# Designing a nanobody against UPF0102 protein EDF46_0786

The target is UPF0102 protein EDF46_0786 from Actinomycetes.

Target sequence: MTEDRTHSSPDRGSSPDRGSRLELGAAGEEIAAEYLRECGYRVLARNWRCPEGEIDIVVADDDWVVVVEVKTRSSHAAGHPFESVTPTKLARLRRLTGAWARENPREGSRLRVDAVAVTVAGTAPPTVEHLENVA

Starting nanobody, numbered sequentially along the chain: QVQLQESGGGLVQAGGSLRLSCTYSGQTSSIRFLGWFRQAPGKERETVATIGSRLGFVQYADAVKGRFTISRDNAKDTVYLEMNSLKPEDTAVYYCASGRGLGGIDRFDNWGQGTQVTVSS

Folding the sequences together gives this model.
């Protein structure tokens, strides 16, 4: 059994060979959630579903409820990680944000949509890009 | 409550390289994020690169991706900015800062005095 203390170890656990696992997206979402917690947010929901679709992560602080779209990739070789965030996708995220707010009213909080891109590359620490208020 | 001191600025020709260092002290256990920011004359201060102090999450401005690298050495309480392929547009005062959140310059609470980087054509 491998302790998760050696992120750069070539051999096992939550190890550097994440690209050979079919769960790259799930790993990226967990990394994004940890990043958002490090920012001081509380995670309110993950993979929240409604008839209109799914929100990857919902977080909040005292002032904001933030719907977060997560993009994960295994390399920096491809183009910009947010290139696939189209006007159609942004419109869908806005609708999902409204659906969240209708089911989870939170007085005094403002609503925002952010995007977080996570790159998981071998043994290196993951890289994170964060764009606030994309929609 | 956190003190930061930049070093390593100077004059360099376009295409050249420079490494900035920033040592931090004081209540360093409260630091969640560190970053490098810059301000050119007549412009607003802007984010260059940030790094999570515990887990090492990094973020870069589009203008510096592929050319600049942020890194840290927690044993020395130091954050670095390695700047390669420098352009005259990179000319600015560079600031080191620490903060409790990532998501914009206003989440950074403690600032160094800045170090001038000048890139000549």
């Amino acid at each position: 059994m491998t302790e998760d203390r050696t992120h750069s170890s070539p051999d096992r656990g939550s190890s550097p060979d994440r690209g050979s696992r079919l769960e790259l997206g799930a790993a990226g979402e967990e990394i994004a959630a940890e990043y958002l917690r490090e920012c001081g947010y509380r995670v309110l929901a993950r993979n929240w579903r409604c008839p209109e679709g799914e929100i990857d992560i919902v977080v909040a602080d005292d002032d904001w409820v933030v719907v977060v779209e997560v993009k994960t990739r295994s390399s920096h070789a491809a183009g910009h990680p947010f290139e696939s965030v189209t006007p159609t996708k942004l419109a869908r995220l806005r609708r999902l944000t409204g659906a969240w707010a209708r089911e989870n009213p939170r007085e005094g909080s403002r609503l925002r949509v952010d995007a977080v891109a996570v790159t998981v590359a071998g043994t290196a620490p993951p890289t994170v890009e964060h764009l606030e208020n994309v929609a | 409550q956190v003190q930061l001191q930049e070093s390593g600025g100077g004059l360099v020709q376009a295409g050249g390289s420079l490494r900035l260092s920033c040592t931090y002290s004081g209540q360093t256990s409260s630091i969640r994020f560190l970053g490098w920011f810059r301000q050119a004359p007549g412009k607003e201060r802007e984010t260059v690169a940030t790094i999570g102090s515990r887990l090492g999450f990094v973020q870069y401005a589009d203008a510096v991706k592929g050319r600049f690298t942020i890194s840290r050495d927690n044993a020395k309480d130091t954050v670095y900015l390695e700047m390669n392929s420098l352009k005259p547009e990179d000319t600015a005062v560079y600031y080191c800062a620490s903060g409790r959140g990532l998501g914009g310059i206003d989440r950074f609470d403690n600032w160094g005095q800045g170090t001038q980087v000048t890139v000549s054509s």

Every structure and binding outcome described here comes from computational prediction rather than measurement.

## F33→M

Q: What does F33→M do in the binder's CDR1?

A: The variant ranks about level with the starting design. Neither has a reliably predicted position on the target, so there are no contacts to compare. F33 stays.

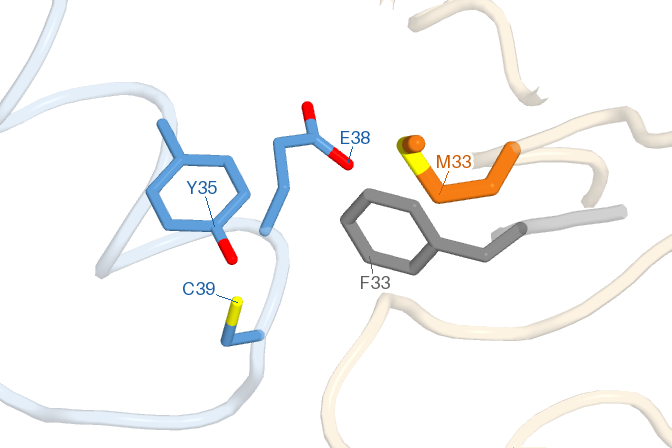
F33→M with target Y35, E38 and C39; close-ups show the old side chain in gray, the new in orange and target residues in blue. Each close-up shows one of several predicted models, with close polar atoms joined by dashes; a bond that most other predictions lack is treated as absent in the text.

## Q59→R and L102→M

Q: How does the binder fare with Q59→R in CDR2 and L102→M in CDR3?

A: It is predicted to bind far better, and a well-defined complex emerges. Binder R59 rests against target E129, plausibly helped by their opposite charges. Binder M102 lies against target Y35 and V128, with a backbone hydrogen bond to Y35. This variant cannot separate the two effects, and both mutations are carried forward.

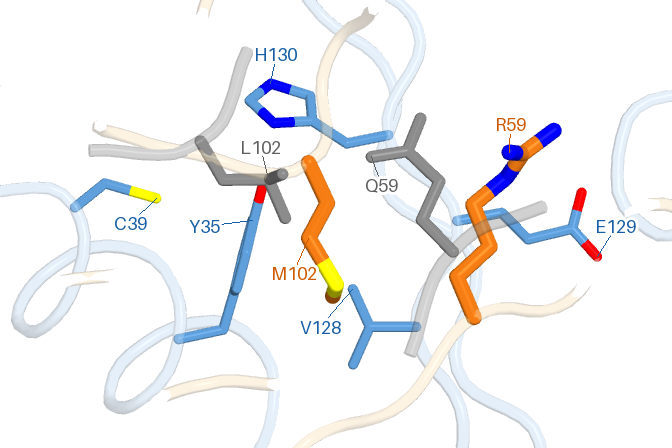
Q59→R and L102→M with target Y35, C39, V128, E129 and H130.

## G101→E

Q: What follows from G101→E in CDR3?

A: Predicted affinity is far lower. Binder G101 only grazes Y35 and C39 on a target helix, and with glutamate the docking becomes uncertain. The loop may need glycine's small size or backbone flexibility here, so G101 stays.

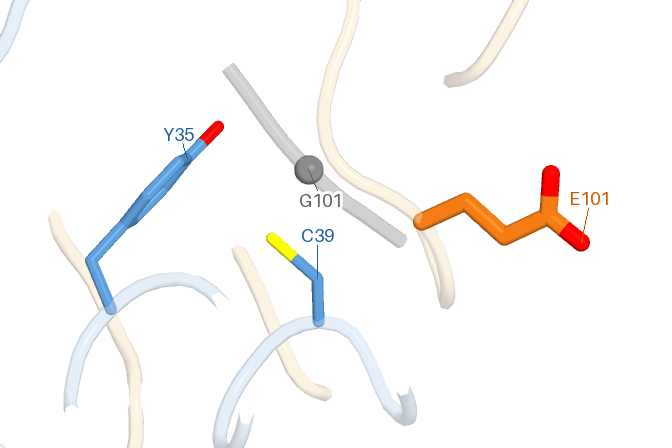
G101→E laid onto the earlier design's pose, with target Y35 and C39.

## L55→A and V58→T

Q: What is the effect of L55→A with V58→T in CDR2?

A: Predicted binding is essentially unchanged. Binder L55 lies against target E34 and E38, with a backbone hydrogen bond to E38, whereas alanine just brushes E38. Binder T58 keeps valine's backbone bond to target V128 but loses the packing against T127. These contacts seem dispensable here, though the pair offers no gain and is dropped.

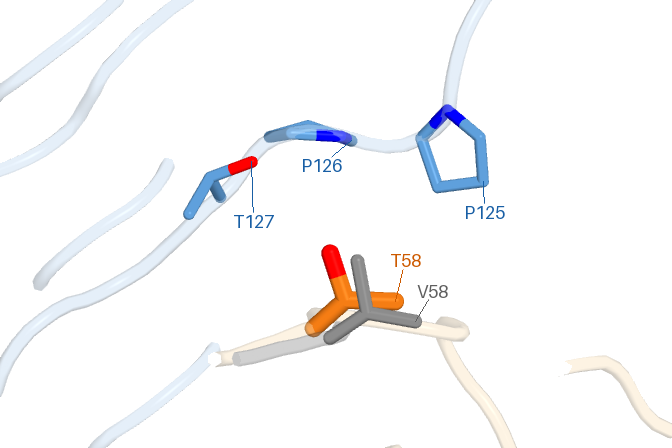
V58→T with target P125, P126 and T127.

## G52→L

Q: How does G52→L in CDR2 compare with the best design so far?

A: It ranks far lower. Binder G52 makes glancing contact with target E38, and leucine leaves the complex poorly defined. A bulky side chain may crowd the loop against the helix. Glycine is retained.

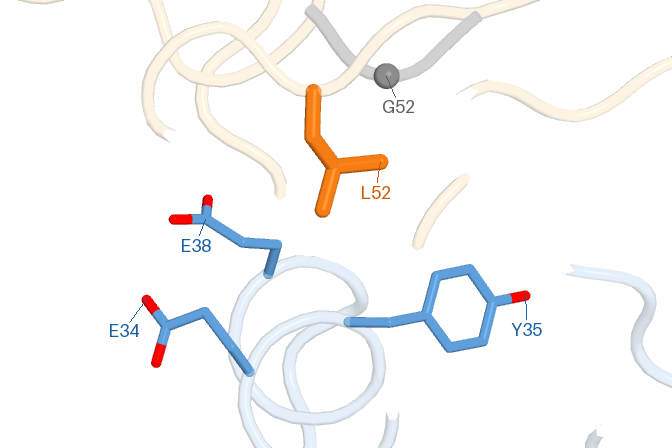
G52→L with target E34, Y35 and E38.

## M102→Y and G103→H

Q: What happens when CDR3 takes M102→Y and G103→H?

A: The pair is expected to hurt greatly. Binder M102 nestles against target Y35 and V128, while G103 skims Y35, H130 and E132. With rings at both positions, no dependable binding mode is found. Either could be too bulky, and neither is kept.

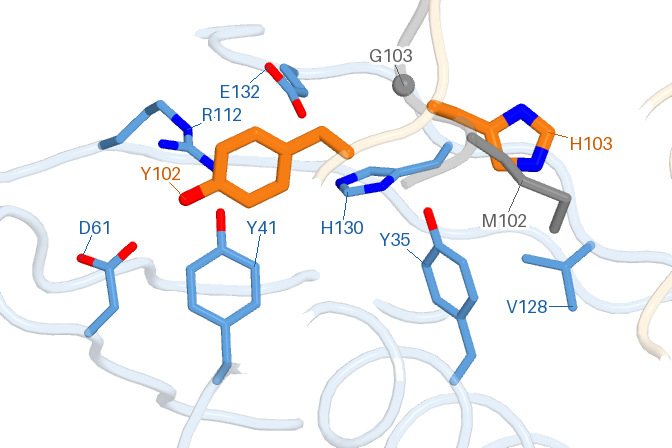
M102→Y and G103→H laid onto the earlier design's pose, with target Y35, V128, H130, E132 and nearby residues.

## V58→A and G103→P

Q: What about V58→A in CDR2 with G103→P in CDR3?

A: This variant is predicted to bind much more weakly, and its placement is unresolved. Alanine trims the side chain that meets target T127, while proline stiffens the loop near target H130. Since the earlier T58 variant loses that T127 contact harmlessly, proline is the likelier cause, though it is not isolated. Both are discarded.

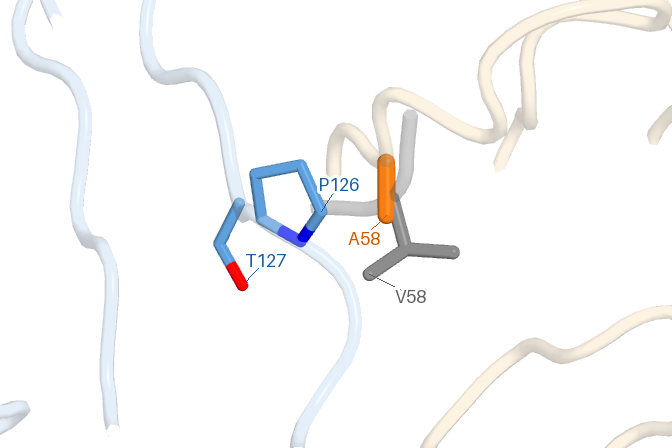
V58→A with target P126 and T127.

## R107→F

Q: How does R107→F in CDR3 affect the design?

A: Predicted affinity is higher. Binder R107 forms a salt bridge with target E132 but sits near the positive target R112. Phenylalanine removes that likely repulsion and lies against target H130 and E132.

Binder R100 now bridges to target E132, binder R59 gains a salt bridge with target E129, and binder M102 bonds backbone to backbone with target H130. These gains seem to outweigh binder V58 losing its contacts with target T127 and V128. This becomes the best design so far.

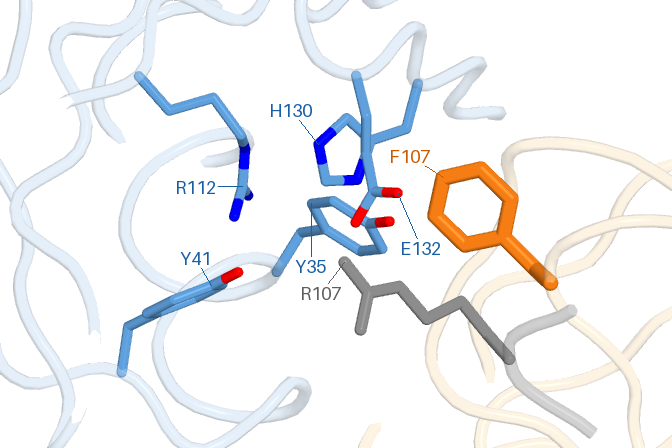
R107→F with target Y35, Y41, R112, H130 and E132.

## G101→E with F107 in place

Q: What does G101→E do in the updated design?

A: It again ranks far lower. Glycine's light touch on target Y35 and C39 gives way to an uncertain complex, suggesting that the constraint survives the change at binder position 107. G101 remains.

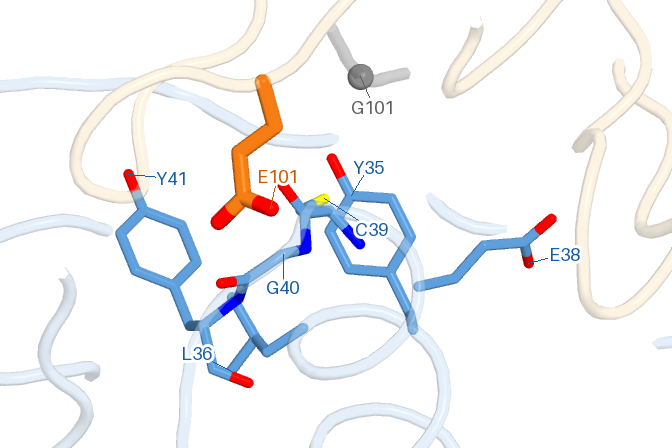
G101→E laid onto the earlier design's pose, with target Y35, E38, C39 and their neighbors.

## G52→V and L55→F

Q: Where does G52→V with L55→F leave the binder?

A: It is predicted to bind far worse, with no clear docking position. Both mutations add bulk near target E38, which binder G52 grazes and L55 lies against. The earlier leucine result points toward position 52, but phenylalanine may contribute. Neither is adopted.

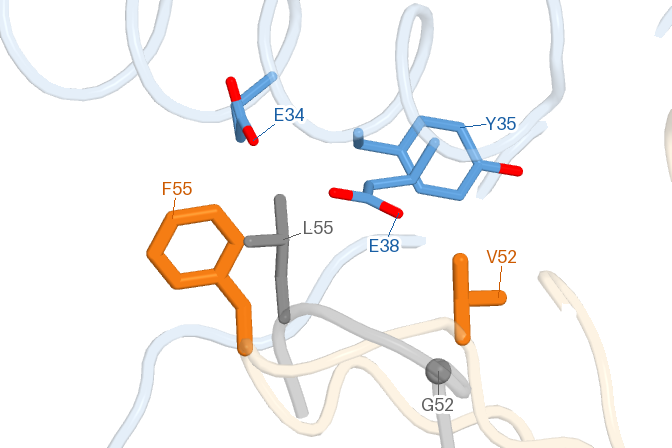
G52→V and L55→F with target E34, Y35 and E38.

## G52→L with F107 in place

Q: How does G52→L fare alone in this background?

A: Predicted affinity is much lower, and the binder again has no settled placement. Glycine's faint contact with target E38 probably reflects a tight fit with little room to fill. G52 stays.

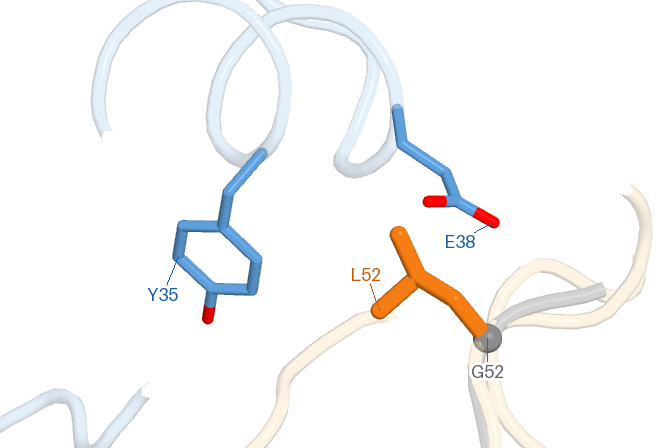
G52→L laid onto the earlier design's pose, with target Y35 and E38.

## S53→V and F108→Y

Q: What comes of S53→V in CDR2 and F108→Y in CDR3?

A: The variant is predicted to bind more tightly. Binder position 53 keeps its backbone hydrogen bond to target E38, and position 108 has no lasting target contact before or after, so their own contacts do not explain the gain. Binder V58 recovers its backbone bond with target V128, perhaps through a shift in loop shape. Both mutations are carried forward, with the credit unassigned.

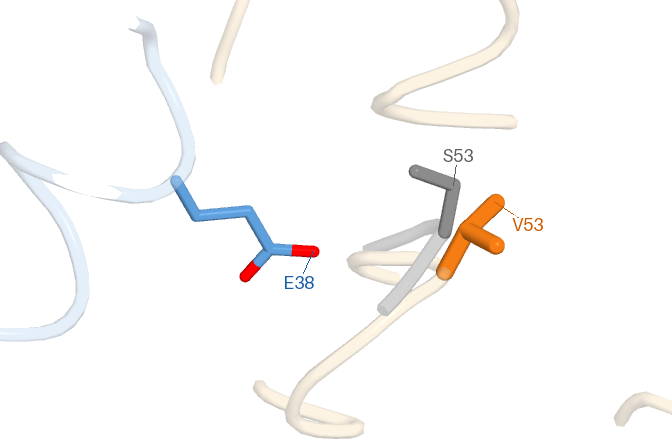
S53→V with target E38.

## R59→Q and G101→E

Q: What is the result of R59→Q together with G101→E?

A: It ranks far below the best design so far, and the complex is no longer reliably modelled. Glutamine cannot form arginine's salt bridge with target E129. However, G101→E, beside target Y35 and C39, is very damaging alone, so this says little about position 59. Both are set aside.

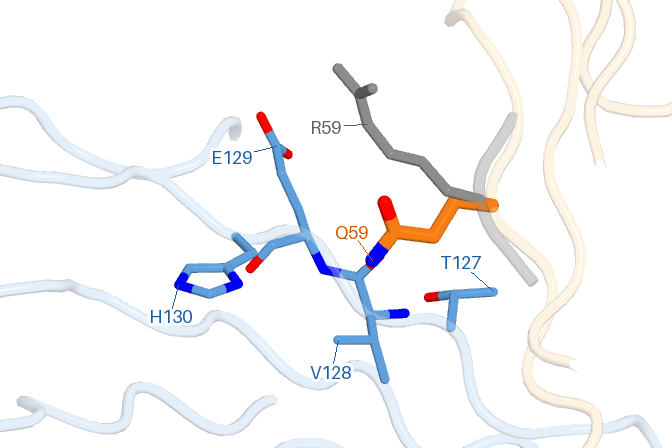
R59→Q laid onto the earlier design's pose, with target T127, V128, E129 and H130.

## M102→L

Q: What does M102→L, a return to the starting residue, do?

A: It is expected to help, and leucine is kept. Like methionine, it sits against target Y35 and V128 and makes backbone hydrogen bonds to Y35 and H130. The unchanged contacts do not explain the gain, though a less flexible side chain may fit more snugly. This suggests that Q59→R drove the earlier paired improvement, although the background has since changed.

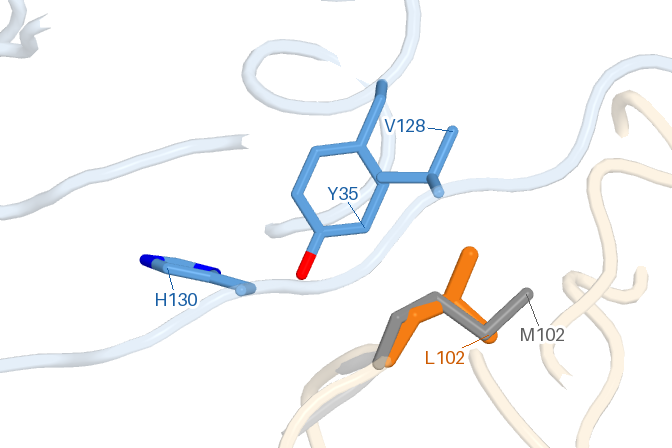
M102→L with target Y35, V128 and H130.

## R54→G and L102→Y

Q: How do R54→G in CDR2 and L102→Y in CDR3 perform?

A: Predicted binding is far weaker, and the docking is uncertain. Glycine removes the binder side chain lying against target E38, while tyrosine puts a ring in leucine's place beside target Y35 and V128. Both variants containing Y102 fare badly, but each has another mutation, so its role is unproven. R54 and L102 stay.

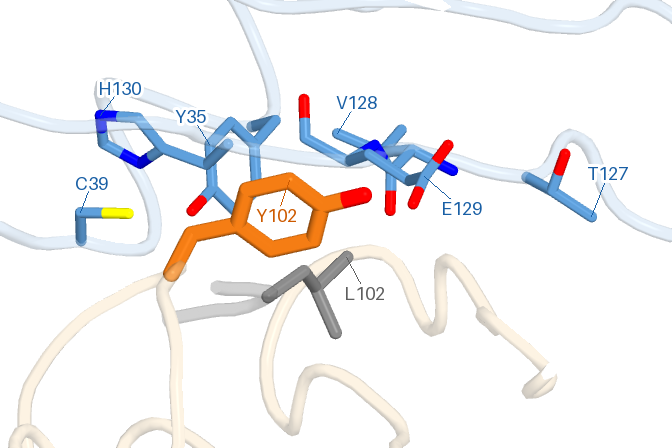
L102→Y laid onto the earlier design's pose, with target Y35, C39, V128, H130 and nearby residues.

## G101→S

Q: What happens with G101→S in CDR3?

A: The variant ranks far lower, although the complex stays well defined. Serine brushes target Y35 and C39, as glycine does, and also H130. Binder R32 gains a hydrogen bond to the backbone of target E38. However, binder L102 loses its backbone bond to target H130, and binder V58 loses its backbone bond to target P126 and its packing against T127. Even a small side chain seems to unseat the loops, so G101 is retained.

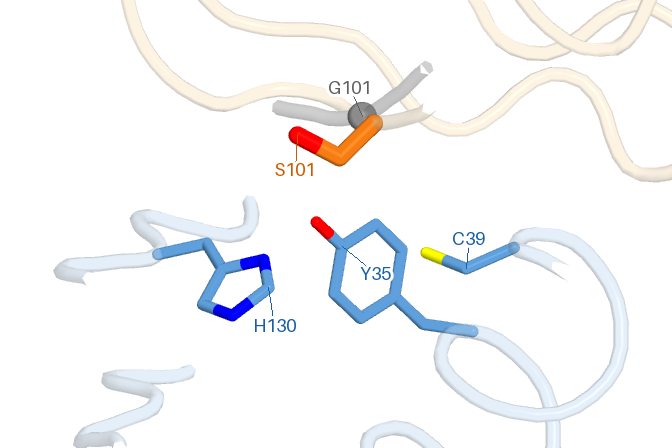
G101→S with target Y35, C39 and H130.

## G103→Q

Q: What effect does G103→Q have in CDR3?

A: It is predicted to bind much worse. Binder G103 lightly touches target H130, and glutamine leaves the placement unresolved. Together with the histidine and proline variants, this suggests a need for glycine's compactness or flexibility. G103 stays.

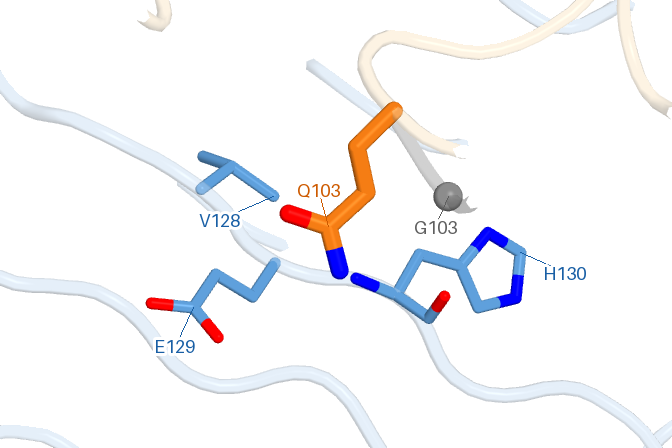
G103→Q with target V128, E129 and H130.

## The final design

The best design overall carries S53→V, Q59→R, R107→F and F108→Y. It ranks far higher than the start and has a confidently predicted interface.

Final sequence: QVQLQESGGGLVQAGGSLRLSCTYSGQTSSIRFLGWFRQAPGKERETVATIGVRLGFVRYADAVKGRFTISRDNAKDTVYLEMNSLKPEDTAVYYCASGRGLGGIDFYDNWGQGTQVTVSS

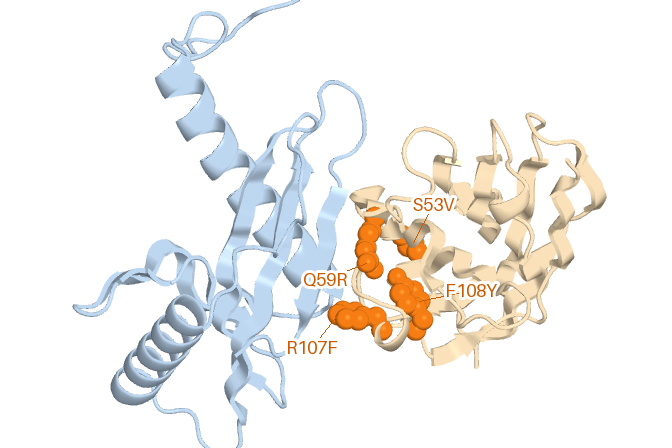
The final complex, with the target in pale blue, the binder in pale orange and side chains that differ from the start as orange spheres.

## What this target wants from a binder

The predictions favor a binder that spans the target's I31–C39 helix face and its T127–E132 strand. Binder F57 and L102 place hydrophobic side chains against both target Y35 and V128, with leucine preferred to methionine at 102. Binder R32 and F33 cover the helix end around target C39, and binder positions 53–55 make backbone hydrogen bonds to target E38. Binder V58 and L102 bond backbone to backbone with the strand.

Positive side chains at binder positions 59 and 100 complement target E129 and E132. At binder position 107, near target R112, phenylalanine is favored over arginine. V53 and Y108 are favored as a pair.

Above all, the predictions favor keeping glycine at binder positions 52, 101 and 103, since every variant that replaces one ranks far lower. Tyrosine at 102 is also best avoided, though the evidence is less direct.